The target is a RidA family protein from Paenibacillus.

Target sequence: MDDKALSSPKKKMPFSMGVETDRYVYVSGQGGLDLGTGEIVGPDLEAQTVKTMENIREVLASFKLDLSDIVKVNVYLSDRSLYGEFNEIYARFFQEPYPARTLVYCELNYDLLVEIDAIAAVRNG

Starting minibinder sequence: SREELKKKLKRIARFLTIAFNRFRIKYDRAKRAGKLTEEEAEEAEEILEFLEELIEELRAKIAELSQ

Structure prediction before any mutation:
């Protein structure tokens, strides 16, 4: 039994929402989806980015971590025009020093504008 | 076919969602910069509301076709 992984919402999907190792927790890509209904929260970037970060926070909380424990993110945006506004919203969730970041543009599932995965450091006291 | 219609509606919804955000971002910046008359802001808000409603209607139709 691997109690260091958080199951996907539907339990039959071939991925974990999060996986803990000795040093790090790896959070699967999150989007602006309500985790209970699977529906996109709305068409606008702010609503989707805020929900994405809340979903990441929820996964981290199951490992007793928070956004401040994140050391790396990968950001996936659906369109180049979103970059500036995304940064303004994204910055609200972090304080200096910011996590390391990779940001790329690609087509996303559903009508998602943004998807983010994260790596957080485990607290060892 | 039903699947072909659904696929086309998904592409349209994705396109409109991106366009909606491009327009909203330009509007928000112009508004913060004080570059809009009251009439221009009202028109922009109406267009944004229309686009949002259209996108939601497309999502509802796509959901119907998925049943």
């Amino acid at each position: 039994m691997d109690d260091k992984a958080l199951s996907s919402p539907k339990k039959k999907m071939p991925f974990s929402m999060g996986v803990e190792t000795d040093r790090y927790v790896y959070v699967s890509g999150q989007g602006g989806l309500d985790l209970g209904t699977g529906e996109i929260v709305g068409p606008d970037l702010e609503a989707q980015t805020v929900k994405t970060m809340e979903n990441i926070r929820e996964v981290l909380a199951s490992f007793k971590l928070d956004l401040s424990d994140i050391v790396k993110v990968n950001v996936y945006l659906s369109d180049r025009s979103l970059y500036g506004e995304f940064n303004e919203i994204y910055a609200r969730f972090f304080q200096e020093p910011y996590p390391a970041r990779t940001l790329v543009y690609c087509e996303l599932n559903y009508d998602l504008l943004v998807e983010i995965d994260a790596i957080a450091a485990v607290r060892n006291g | 076919s039903r699947e072909e219609l659904k696929k086309k509606l998904k592409r349209i919804a994705r396109f409109l969602t991106i366009a909606f955000n491009r327009f909203r971002i330009k509007y928000d910046r112009a508004k913060r910069a004080g570059k809009l008359t009251e009439e221009e802001a009202e028109e922009a808000e109406e267009i944004l509301e229309f686009l949002e409603e259209l996108i939601e209607e497309l999502r509802a139709k796509i959901a119907e076709l998925s049943q």

All structures and substitution effects described here are computed predictions, not measurements.

Problem: The template, meaning the best design so far, is initially the starting sequence. Its Lys10, in helix 1, only grazes target Asp111. Could K10I weaken the interaction?

Solution: Yes, predicted binding falls sharply, and the design has no reliable placement on the target. So faint a contact does not explain the loss.

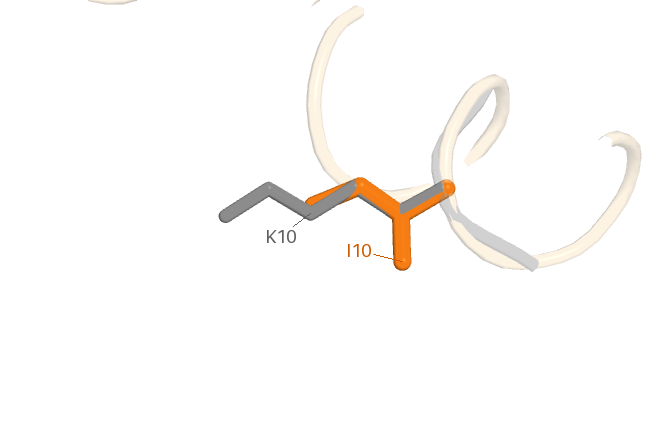
K10I is overlaid on the template's pose, old side chain gray and new orange, with no target residue (otherwise blue) near enough to draw. Here and below, any dashes link polar atoms that lie close in one sampled model; the description keeps to bonds found in a majority of the models.

Problem: Binder Arg24, in helix 1, brushes target Asp44. True or false: R24H changes binding very little.

Solution: False; modelled binding deteriorates greatly, leaving the pose uncertain. Arginine's charge probably suits this acidic patch better than a mostly neutral histidine.

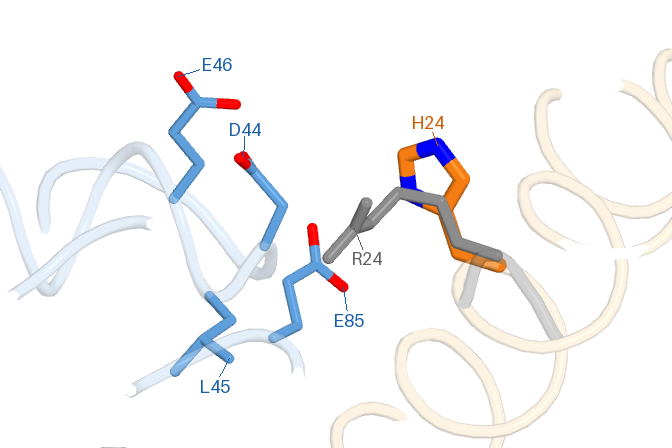
R24H is shown with target Asp44, Leu45, Glu46 and Glu85.

Problem: Binder Phe20, in helix 1, rests against target Pro43 and Asp44. Is binding preserved, improved or reduced following F20M?

Solution: Reduced, the prediction suggests, with no dependable pose. A flat ring may cover the proline better than flexible methionine.

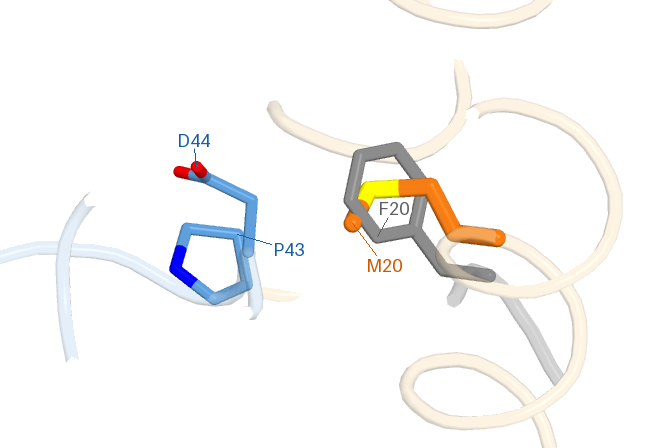
F20M is shown with target Pro43 and Asp44.

Problem: Binder Asp28, in helix 1, lies near target Glu85, another negative charge. Summarise the binding consequence of D28L.

Solution: Enhanced binding is predicted, and this design becomes the template. Leu28 hardly meets Glu85, but binder Arg24 now leans on target Asp44, and binder Arg32 forms a salt bridge with target Glu88. Relief of charge repulsion is the likely cause.

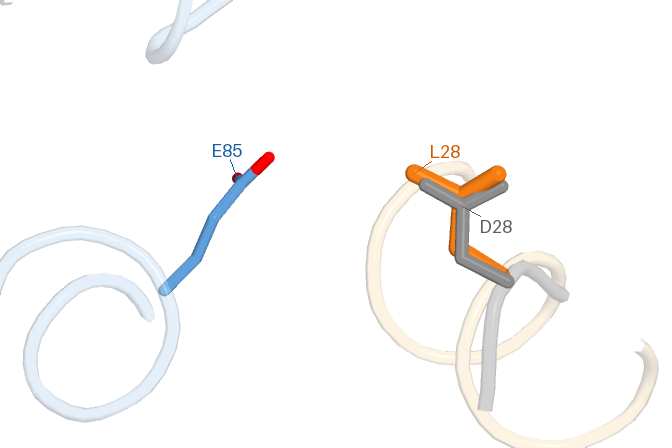
D28L is shown with target Glu85.

Problem: Binder Arg59, in helix 2, lies against target Ile40 and forms a salt bridge with target Asp111. State whether R59L is favourable or unfavourable for binding.

Solution: Strongly unfavourable in the prediction, which finds no convincing complex. Leucine keeps hydrophobic bulk but cannot pair with an acid, so the bridge probably matters.

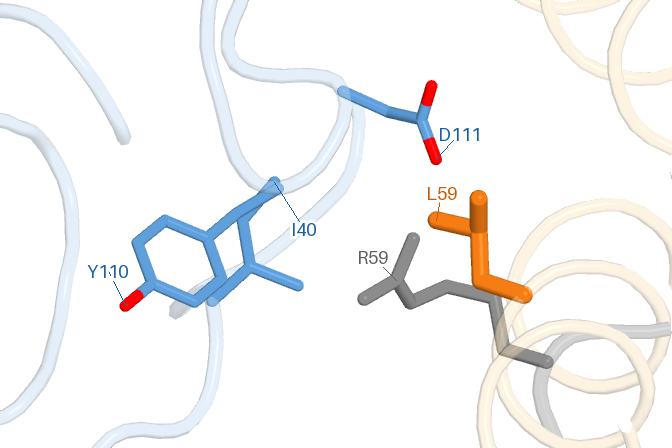
R59L is shown with target Ile40, Tyr110 and Asp111.

Problem: Binder Ile25, in helix 1, nestles against target Leu82 and Glu85. Does I25V make a better or a worse binder?

Solution: A much worse one is predicted, with no settled pose. Valine is one carbon smaller and may leave a gap at this target helix.

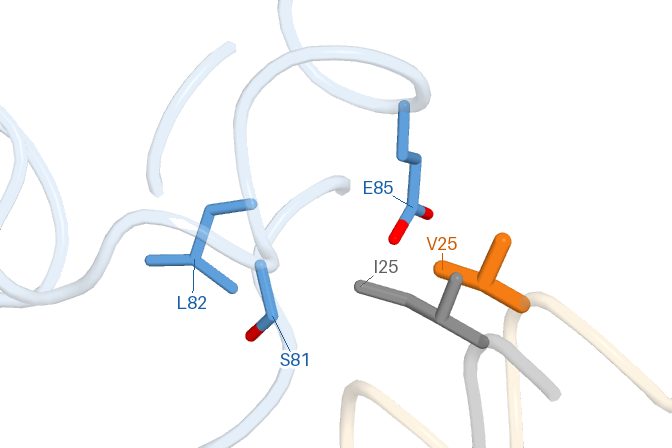
I25V is shown with target Ser81, Leu82 and Glu85.

Problem: Binder Arg14, in helix 1, lies along target Glu107 and forms salt bridges with it and target Asp111. Could R14Y weaken the interaction?

Solution: Yes, weaker binding is expected. Tyr14 hydrogen-bonds to the backbone of target Ser78, which apparently does not repay the lost salt bridges.

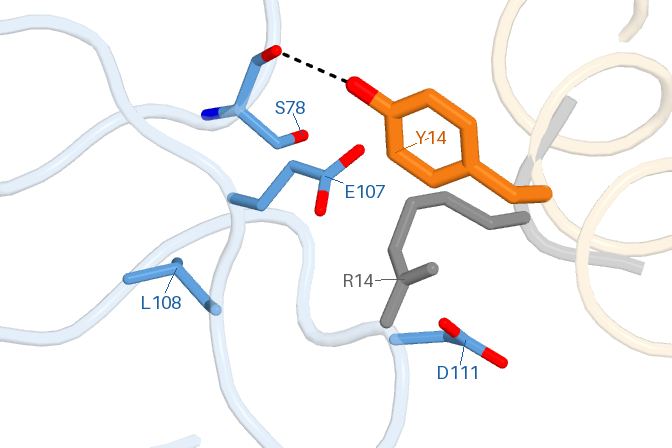
R14Y is shown with target Ser78, Glu107, Leu108 and Asp111.

Problem: The template's Arg14 still pairs with target Glu107 and Asp111. True or false: R14F changes binding very little.

Solution: False; computed binding deteriorates severely, and no trustworthy pose emerges. Phenylalanine lacks both arginine's charge and tyrosine's hydroxyl, plausibly leaving these polar groups without a partner.

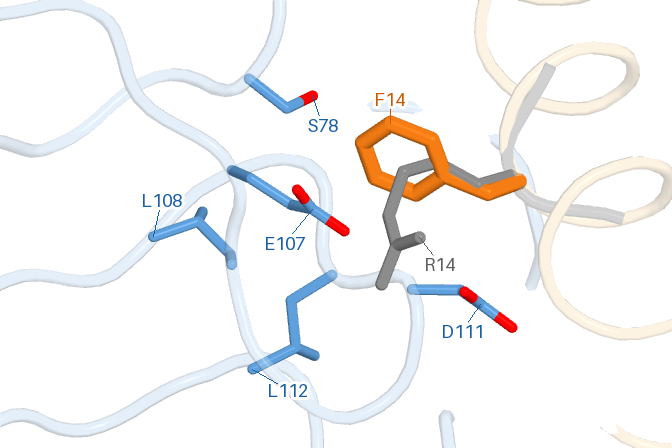
R14F is overlaid on the template's pose beside target Ser78, Glu107, Leu108, Asp111 and Leu112.

Problem: The template's Arg24 contacts target Asp44 and forms a salt bridge with target Glu85. Is binding preserved, improved or reduced following R24G?

Solution: Greatly reduced, by prediction. Gly24 holds no stable contact, and binder Ile25 loses target Leu82. Binder Arg22 gains a hydrogen bond to target Ser81, and binder Arg29 bridges to target Glu85 and Glu88, without compensating. As with histidine, losing the long cationic side chain seems responsible, and glycine may also loosen the helix.

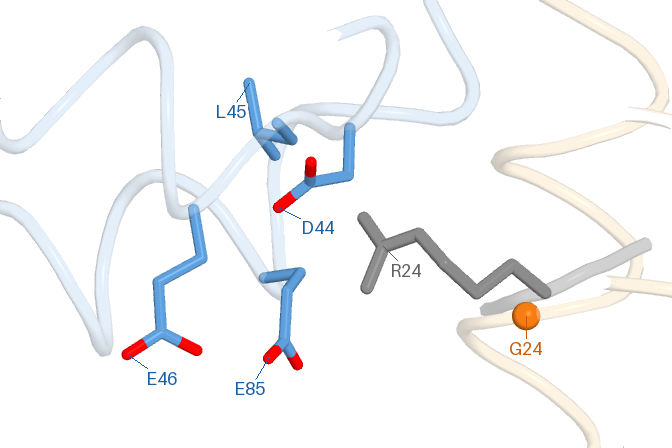
R24G is shown with target Asp44, Leu45, Glu46 and Glu85.

Problem: Binder Phe20 covers target Pro43 and Asp44. Summarise the binding consequence of F20I.

Solution: Much reduced binding is predicted, with an unreliable pose. Isoleucine and methionine both fall short, suggesting that the ring's shape matters beyond its hydrophobicity.

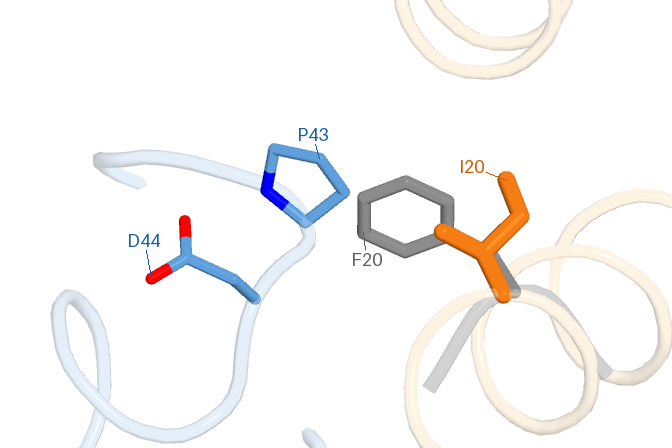
F20I is overlaid on the template's pose beside target Pro43 and Asp44.

Problem: R14D replaces the binder arginine bridging target Glu107 and Asp111. State whether it is favourable or unfavourable for binding.

Solution: Highly unfavourable as modelled, with no clear docking position. Aspartate presumably turns attraction to these acids into repulsion.

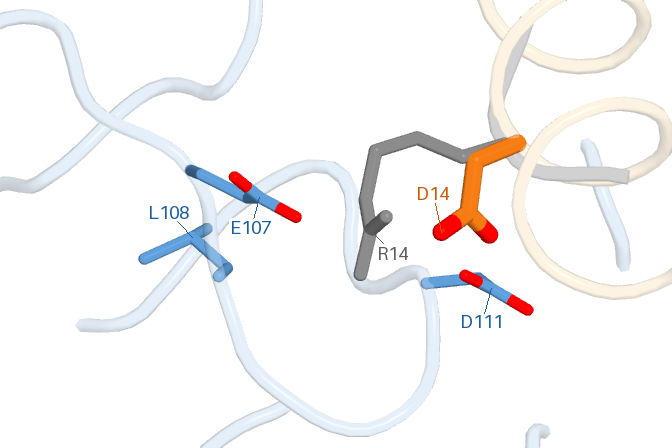
R14D is overlaid on the template's pose beside target Glu107, Leu108 and Asp111.

Problem: Besides pairing charges, binder Arg14 lays its side chain against target Glu107. Does R14L make a better or a worse binder?

Solution: A far worse one is expected, and its placement is doubtful. An aliphatic side chain alone seems insufficient at this acidic loop.

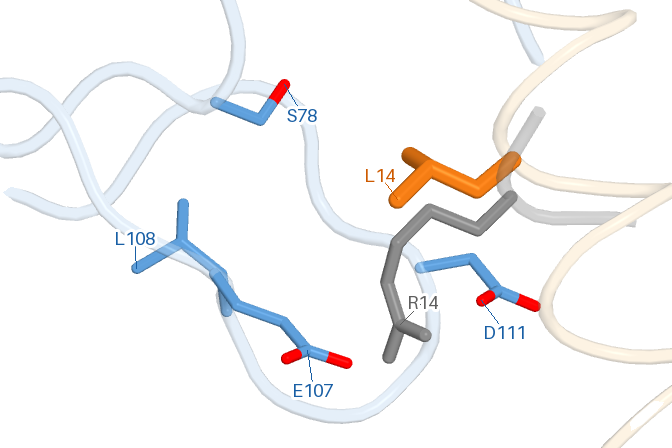
R14L is shown with target Ser78, Glu107, Leu108 and Asp111.

Problem: Binder Arg22, in helix 1, forms a salt bridge with target Asp79 and touches target Ser81. Could R22H weaken the interaction?

Solution: Yes, a large loss is predicted, without a credible pose. Histidine is probably too short and too weakly charged to keep the bridge.

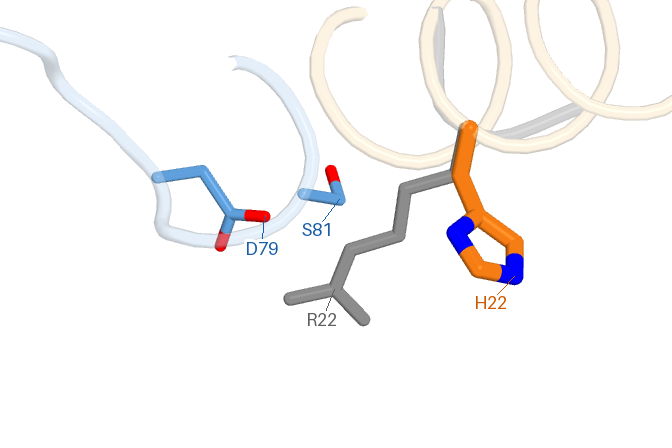
R22H is shown with target Asp79 and Ser81.

Problem: Binder Lys10 still grazes target Asp111, in a template now carrying D28L. True or false: K10I changes binding very little here.

Solution: False; predicted binding improves, and K10I joins the template. Binder Ile10 and Ile62 both settle against target Tyr110, whose backbone gains a hydrogen bond from binder Arg14. Only D28L separates this from the earlier K10I design, so the hydrophobic contact may pay off only once repulsion elsewhere is relieved.

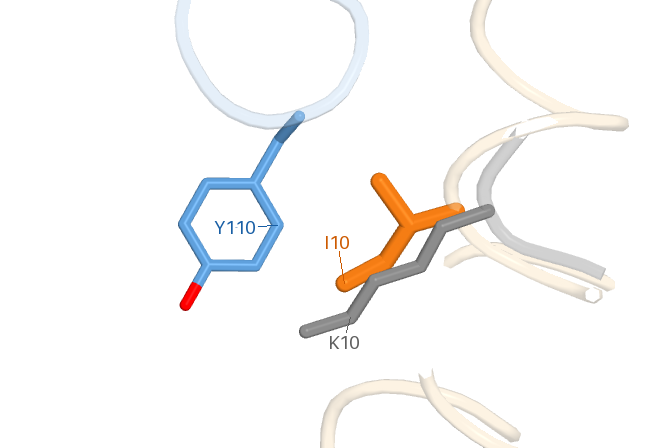
K10I is shown with target Tyr110.

Problem: Binder Ala13, in helix 1, scarcely reaches target Asp111. Is binding preserved, improved or reduced following A13M?

Solution: Improved in the prediction, so A13M is carried forward. Met13 lies against target Tyr110 and Asp111, probably filling space that alanine leaves empty.

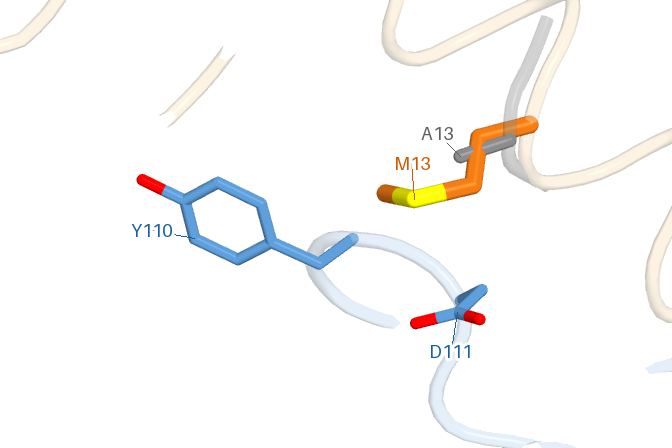
A13M is shown with target Tyr110 and Asp111.

Problem: In helix 1, binder Lys6 skims target Tyr110, while binder Thr17 fits among target Pro43, Asp111 and Leu113, hydrogen-bonding to Asp111. Summarise the binding consequence of K6Y+T17W.

Solution: Computed binding is sharply reduced, and the pose is unresolved. Tryptophan may overfill threonine's snug site, although neither substitution is tested alone.

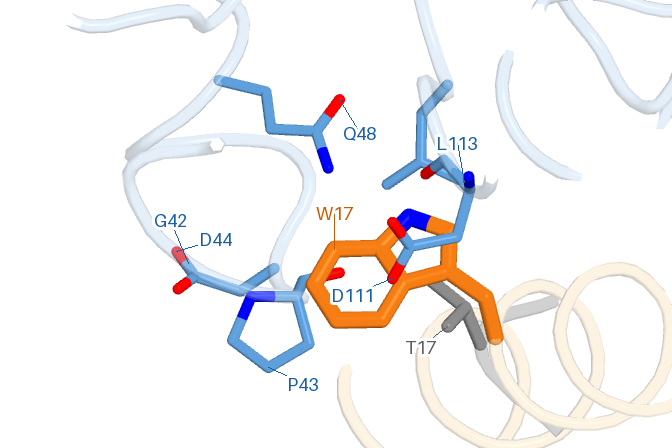
T17W is overlaid on the template's pose beside target Gly42, Pro43, Asp44, Gln48, Asp111 and Leu113.

Problem: Binder Asn21, in helix 1, hydrogen-bonds to the backbone of target Pro43 and Leu45 and touches target Asp44 and Leu82. Binder Arg24 also meets Asp44. State whether N21E+R24E is favourable or unfavourable for binding.

Solution: Very unfavourable, by prediction, with no secure placement. Added acids likely repel this acidic surface and may break the backbone hydrogen bonds, but their effects cannot be separated.

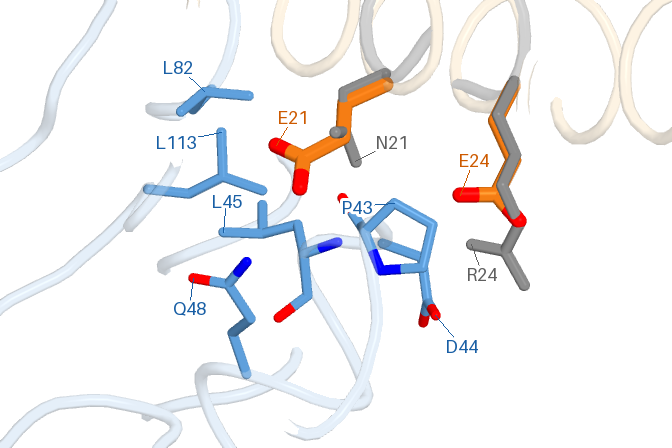
N21E+R24E is overlaid on the template's pose beside target Pro43, Asp44, Leu45, Gln48, Leu82 and Leu113.

Problem: Binder Arg29, in helix 1, lightly touches target Gly84 and Glu85, while binder Glu52, in helix 2, rests on target Pro43. Does R29Y+E52A make a better or a worse binder?

Solution: A better one is predicted, and it becomes the template. Tyr29 hydrogen-bonds to target Glu88 and the backbone of Glu85, while Ala52 only brushes Pro43. Binder Asn21 gains contact with target Leu113, and binder Arg22 loses target Ser81. The new hydrogen bonds, the removal of an acid, or both could explain the gain.

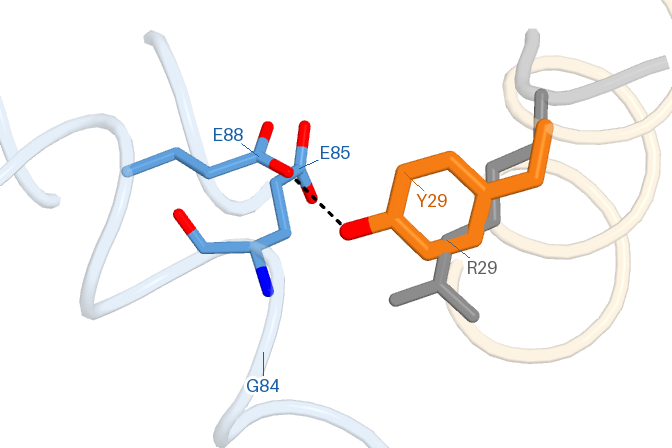
R29Y is shown with target Gly84, Glu85 and Glu88.

Problem: Binder Arg14 now lies against target Glu107 in a salt bridge and hydrogen-bonds to the backbone of target Leu108 and Tyr110. Could R14H weaken the interaction?

Solution: Yes, modelled binding drops steeply. His14 makes only glancing contact with those residues and target Ser78. Binder Thr17 loses its hydrogen bond to target Asp111, and binder Arg59 loses target Ile40. Arginine's reach and charge appear to steady neighbouring contacts too.

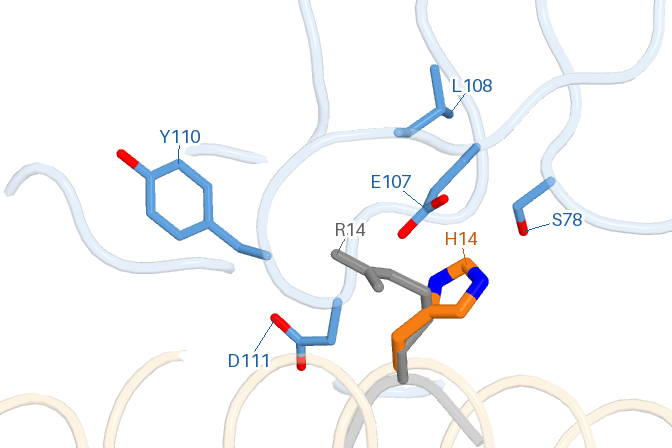
R14H is shown with target Ser78, Glu107, Leu108, Tyr110 and Asp111.

The best design is K10I+A13M+D28L+R29Y+E52A, which has a confidently modelled interface and is predicted to bind far better than the start.

Final sequence: SREELKKKLIRIMRFLTIAFNRFRIKYLYAKRAGKLTEEEAEEAEEILEFLAELIEELRAKIAELSQ

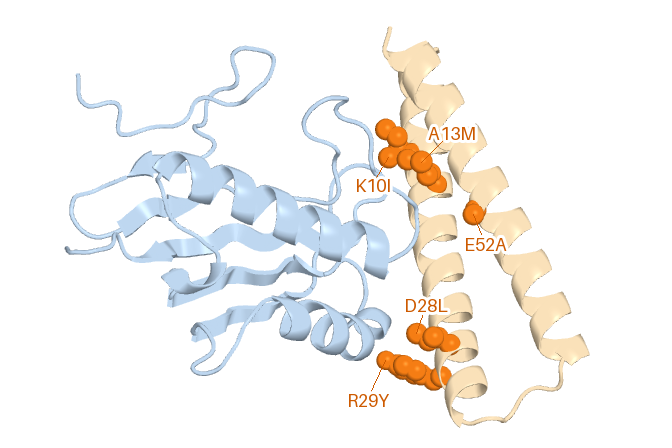
The final complex shows the target in pale blue and the binder in pale orange, with side chains that differ from the start as orange spheres.

The predictions favour a binder that meets this acidic target with arginines: Arg14 for target Glu107 and the nearby backbone, Arg22 for target Asp79, Arg24 for target Asp44 and Glu85, and Arg59 for target Asp111. Among these, they favour aromatic Phe20 over target Pro43 and the full bulk of Ile25 against target Leu82. The binder's compact, polar Thr17 and Asn21 supply hydrogen bonds, though each is varied only within a pair.

At the edges, the predictions favour uncharged Leu28 near target Glu85 and, with that in place, hydrophobic Ile10 and Met13 against target Tyr110, plus binder Tyr29 together with Ala52. They disfavour acids facing the target's acids, replacing the anchoring arginines, losing the ring at binder position 20, trimming position 25 and, probably, crowding position 17.